The target is an ATP-binding protein from an unclassified Chloroflexota bacterium, or possibly one domain of that protein.

Target sequence: MRASRSSGPSAHPGHAGHAGHGGPPAPVVGTYITEVKLPAIVDYILAAKRAAGALGLVVGFSLQEIDELNIAVTQACENAIAAANEQWGRGNGQLKLLFKTQPRRLEVEVRSVPPRAVEMQQAVRPARRAEAVDYESVGVNMIRLFVDELRYHRDQQTGIMRMRMVKYLIE

Starting minibinder sequence: MLIRARLYDENGEEIGPIIFPAEELSPGIAALIYDKEKGLYLFIKNGKRKAKRSDESLDEIIEEFKKFVKED

All structures and effects on binding below come from prediction, so they are presumably sensible estimates, but none was measured.

Round 1 made the mutation I15V in the binder's second strand, and the modelled interaction got weaker. I15 had rested against the target's Y32, whereas with valine no reliable binding arrangement emerged. Valine is just one carbon smaller, which suggests that isoleucine's extra reach mattered for meeting the aromatic ring. The starting design remained the template, the best design so far and the basis for the next mutation.

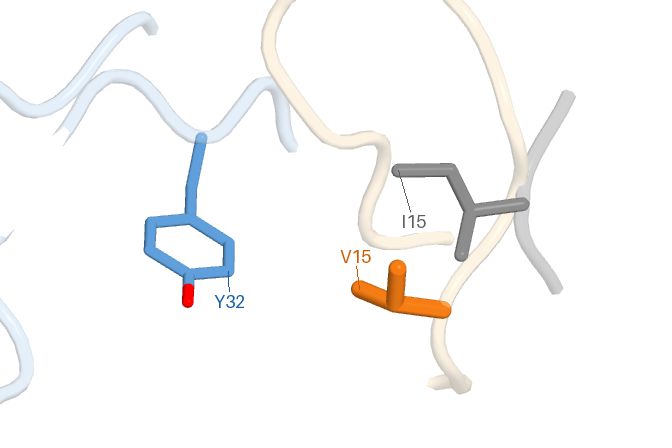
I15V beside the target's Y32, with the old side chain in gray, the new one in orange and the target in blue. Each close-up shows one of several predicted models, with close polar atoms joined by dashes; the discussion ignores those that don't recur across predictions.

In round 2, K70E in the binder's helix made binding more likely, by the model. Neither lysine nor glutamate kept a lasting contact with the target, so the interface does not explain the gain. Reversing a charge can affect helix stability or long-range electrostatics, though either is conjecture here. K70E entered the template.

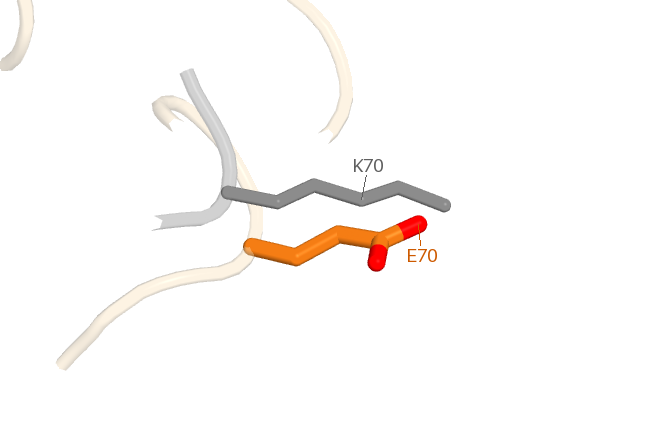
K70E, with no target residue near enough to draw.

Round 3 combined Y8M with I15G, and the predicted interaction became much weaker. The binder's Y8, in the first strand, had leaned on the target's I33 and shared a backbone hydrogen bond with it, as paired strands do. The variant could not be placed on the target with confidence. Glycine removed the side chain that met the target's Y32 and is a poor strand former, which fits round 1, but the cost of Y8M could not be separated. Both were dropped.

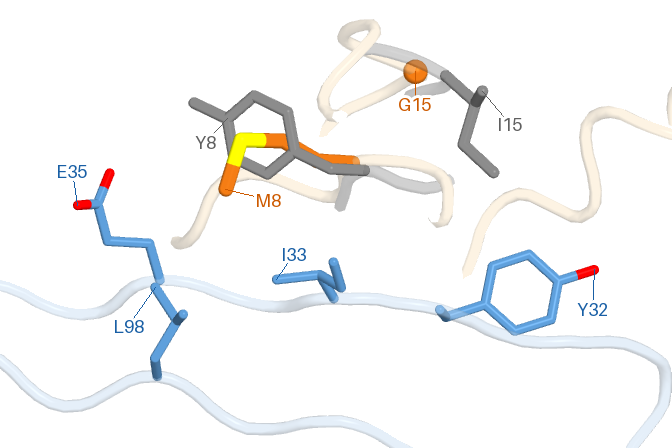
Y8M and I15G with the target's Y32, I33, E35 and L98.

Round 4 introduced G28T in a binder loop, and the modelled interaction grew much stronger. Threonine only grazed the target's R50, as glycine had. The new contacts lay elsewhere: the binder's S26 formed a backbone hydrogen bond to R50, and its N46 settled against the target's L63. Threonine permits fewer backbone shapes than glycine, so it may have steadied the loop in a useful conformation. The template took on G28T.

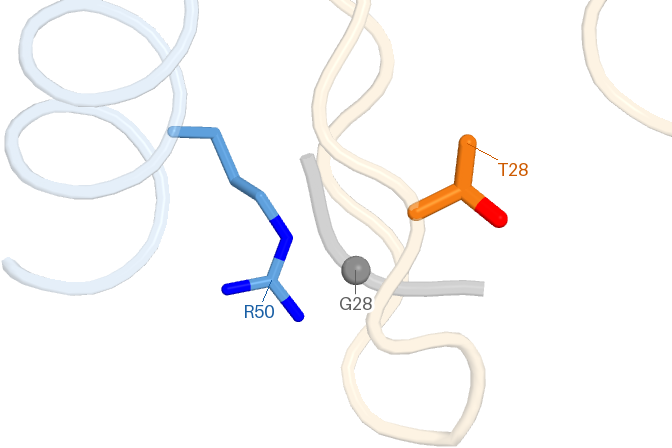
G28T next to the target's R50.

With I44A in round 5, in the binder's fourth strand, the design was far less likely to bind, by the model. Isoleucine had only brushed the target's L57 and V58, but alanine held no consistent contact at all, and the binder's N46 lost the target's L63. Even a lightly touching hydrophobic side chain may support its neighbours or the binder's own fold. I44 was kept.

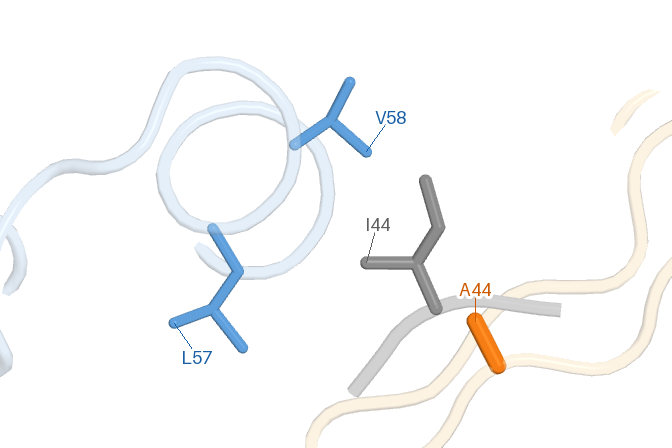
I44A with the target's L57 and V58.

Round 6 tried A22D in the second strand, which weakened the predicted interaction. Alanine had nestled against the target's A47 and R50, while aspartate made only glancing contact with R50. The binder's P21, P27 and T28 gained backbone hydrogen bonds to R50, but its E23 lost one and its F20 left the target's T34. An acid beside an arginine looks attractive, yet this spot seems to prefer nonpolar contact. The template was unchanged.

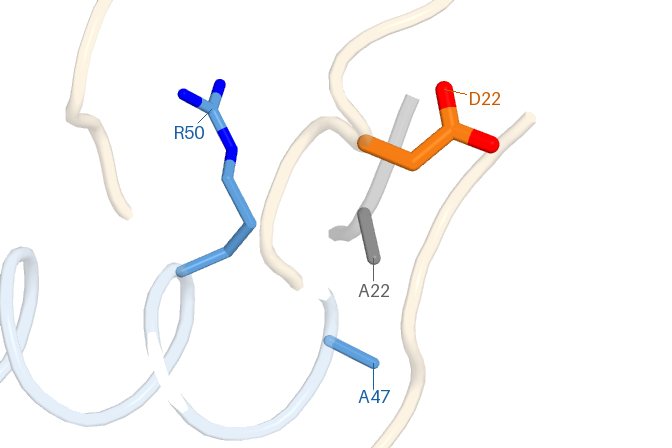
A22D with the target's A47 and R50.

Round 7 brought R6Q, L7F, E10F and P27I together, and modelled binding fell sharply. In the template, the binder's R6 and E10 had made backbone hydrogen bonds with the target's E35 and T31, respectively. Its L7 had skimmed target residues 32 to 34, and its P27 the target's R50. The variant had no dependable docked position. Disturbed strand pairing is plausible, but no single mutation could be blamed, and none was retained.

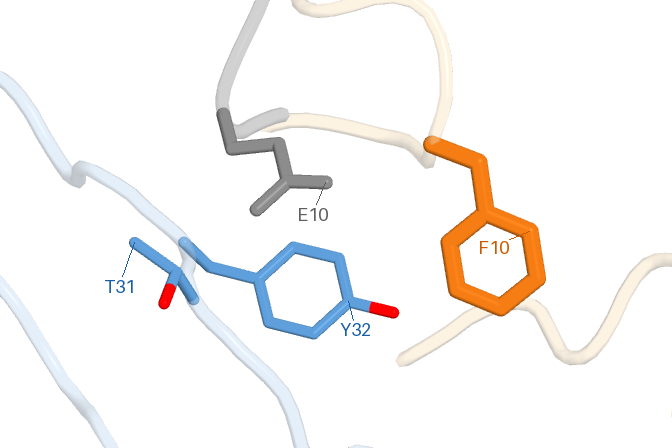
E10F near the target's T31 and Y32, overlaid on the earlier design's pose.

The loop mutations E23D and K36R in round 8 strengthened the modelled interaction. The binder's D23 kept the backbone hydrogen bond that E23 had made to the target's R50, and binder position 36 still had no persistent partner. Both mutations preserved charge, although the binder shifted on the target. These contacts leave the gain unexplained, and the pair went into the template together.

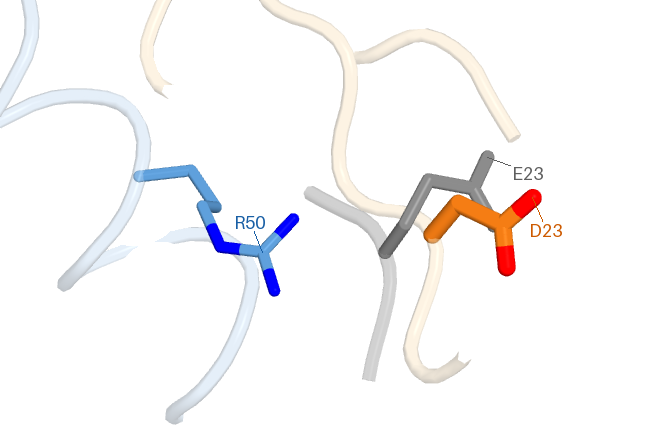
E23D beside the target's R50.

Round 9 tested E10M alone, and binding became much less likely, by the model. The binder's E10, in the loop after the first strand, had lain against the target's T31 and hydrogen-bonded to it backbone to backbone. With methionine, the complex was no longer confidently predicted. Methionine has the same backbone groups, so the loss may reflect a preference for a polar side chain in this loop. E10 stayed.

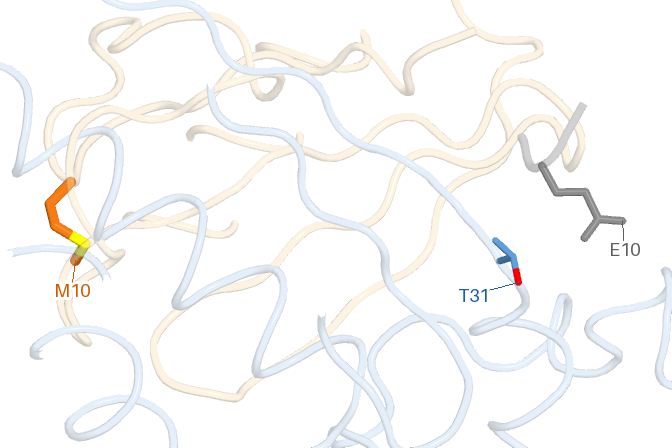
E10M near the target's T31, superimposed on the earlier design's pose.

D35M, in the binder's third strand, greatly weakened the predicted interaction in round 10. Aspartate had made no lasting target contact, yet the variant found no convincing position on the target. The contacts give no reason for this. Aspartates near strand ends often stabilize turns, so the binder's own structure may have suffered. The mutation was discarded.

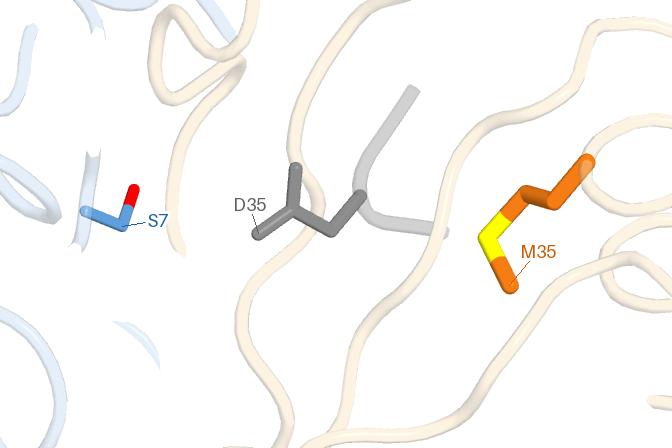
D35M with the target's S7, laid onto the earlier design's pose.

Round 11 joined L7V, A22V, P27E and L40V, and the modelled interaction got stronger. The binder's V22 kept alanine's contacts with the target's A47 and R50 and also reached L46. Its V7 still met the target's Y32, its E27 only grazed R50, as proline had, and position 40 remained without a steady partner.

The binder also shifted. Its I18 gained the target's L55, and its F20 and I29 gained R50, while its M1, I3 and A5 lost the target's Y44, A47 and V36, respectively. A fuller nonpolar fit at position 22 is an appealing explanation, but it was not isolated. All four mutations were carried forward.

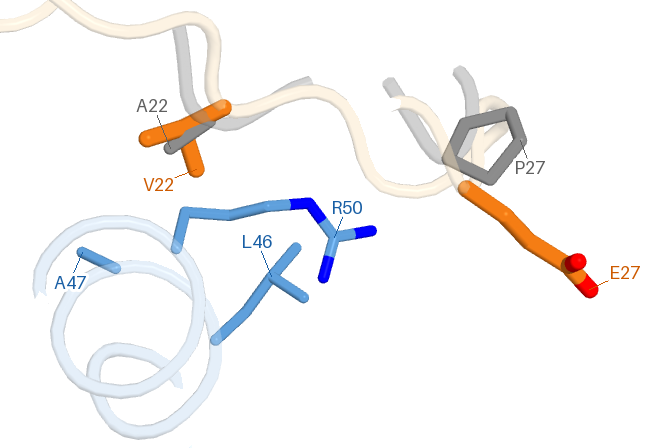
A22V and P27E with the target's L46, A47 and R50.

In round 12, R6N, I18F, F20R and N46M left the design far less likely to bind, by the model. The binder's I18 and F20 had covered a helical patch formed by the target's R50, A51, A54 and L55. Its N46 had touched the target's L63, and its R6 had lightly met the target's strand. No trustworthy complex remained. Arginine at position 20 would bring positive charge to a largely nonpolar patch beside R50, a possible cause that the other mutations obscure. The set was rejected.

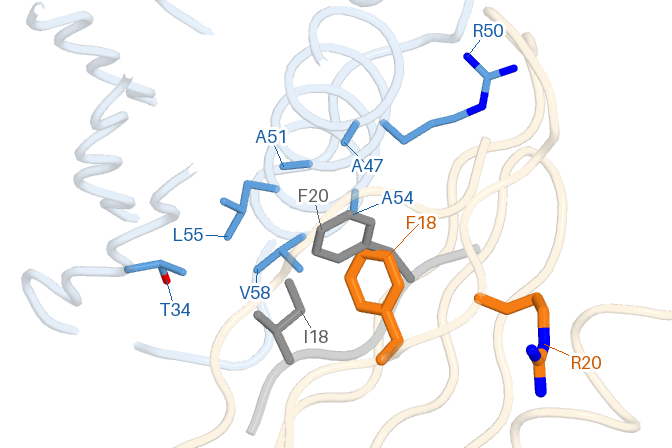
F20R and I18F with the target's T34, A47, R50, A51, A54, L55 and V58, overlaid on the earlier design's pose.

Round 13 applied E10N, F20M, I44K and R49F, with a much weaker predicted interaction as the result. The binder's N10 preserved the backbone bond to the target's T31, but the pose moved. Its M20 kept the target's A51 and A54 while losing R50, which its I29 lost too. Its K44 merely brushed the target's P25 and L57, where isoleucine had sat against L57 and V58.

In the fifth strand, the binder's R49 had contacted the target's P25 and hydrogen-bonded to the backbone of L57. Phenylalanine, whose side chain cannot donate that bond, met the target's H18 instead. Any of these losses could have contributed, and the template stood.

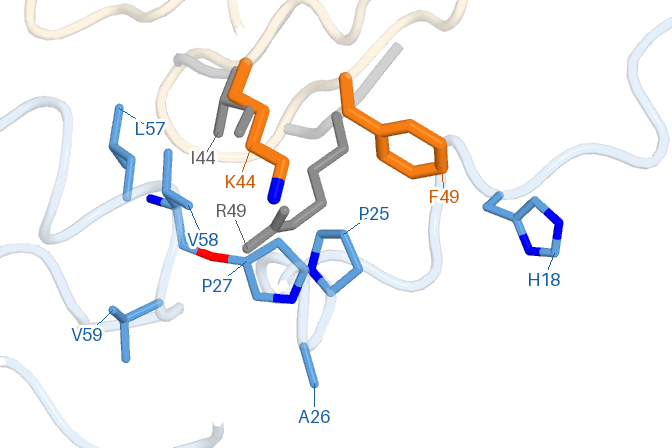
R49F and I44K with the target's H18, P25, A26, P27, L57, V58 and V59.

After R6M, F20H, E24D and E27F in round 14, modelled binding was again far weaker. The binder's F20 had lain over the target's R50, A51 and A54, and its E24 against L46, while its R6 and E27 had touched only lightly. The variant's placement was uncertain. Histidine is more polar than phenylalanine and aspartate shorter than glutamate, so either might have loosened the fit, but their effects could not be disentangled. None was adopted.

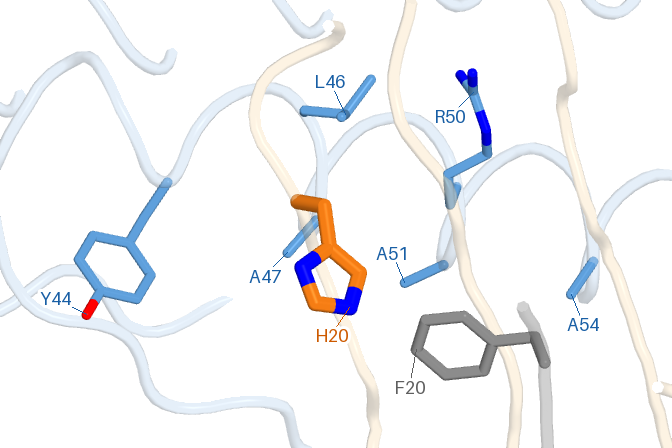
F20H with the target's Y44, L46, A47, R50, A51 and A54, superimposed on the earlier design's pose.

Round 15 made D9V at the end of the first strand, and the chance of binding dropped steeply, by the model. The binder's D9 had rested on the target's Y32, and with valine no well-defined complex was predicted. Although valine might seem a good partner for an aromatic ring, aspartate may have been needed to shape the adjoining turn. D9 was retained.

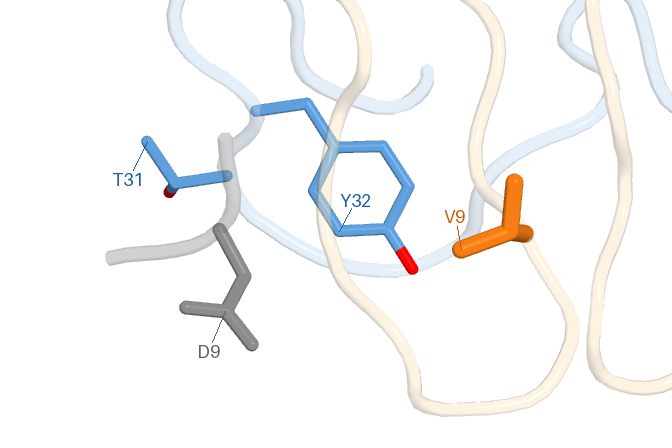
D9V near the target's T31 and Y32, laid onto the earlier design's pose.

Round 16 paired V22G with L42F, and the modelled interaction weakened greatly. The binder's V22 had fitted against the target's L46, A47 and R50, whereas glycine scarcely reached L46 and R50. In the fourth strand, binder position 42 exchanged the target's P27 for R5. The binder moved, and its I3 regained the target's A47. The result fits a need for nonpolar contact at position 22, though L42F may share the blame. Neither was kept.

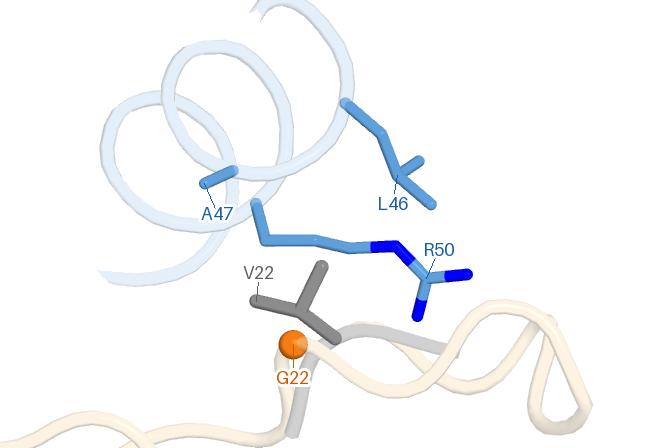
V22G with the target's L46, A47 and R50.

The best design was therefore the template from round 11, carrying L7V, A22V, E23D, P27E, G28T, K36R, L40V and K70E. Its interface was confidently modelled, and it was predicted to be far more likely to bind than the starting design.

Final minibinder sequence: MLIRARVYDENGEEIGPIIFPVDELSETIAALIYDREKGVYLFIKNGKRKAKRSDESLDEIIEEFKKFVEED

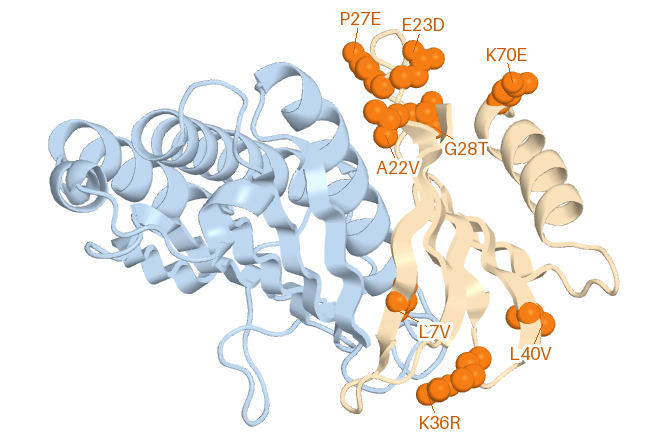
The whole final complex, with the target in pale blue, the binder in pale orange and side chains that differ from the start as orange spheres.

For this target, the predictions favored a binder that pairs with an exposed strand and covers the neighbouring helix. Binder positions 8 and 10 supplied backbone hydrogen bonds to the target's I33 and T31, while binder V7, D9 and I15 gathered around the target's Y32. Isoleucine was preferred to valine at 15, and acidic residues to nonpolar ones at 9 and 10.

Along the target's helix from L46 to V58, the model favored hydrophobic binder side chains: I18, F20, V22, I29, A31, I33 and I44. Every variant that replaced F20 did much worse, though always alongside other mutations. Polar contacts completed the interface, with the binder's S26 backbone bonding to the target's R50 and the binder's R49 to the backbone of the target's L57. Threonine at binder position 28 gave the clearest single gain, apparently indirectly.

The predictions argued against shrinking the binder's I15 or I44, placing aspartate or probably glycine at 22, and swapping D9, E10 or D35 for hydrophobic residues. D35 and K70E also showed that positions without steady target contacts can change predicted binding in either direction.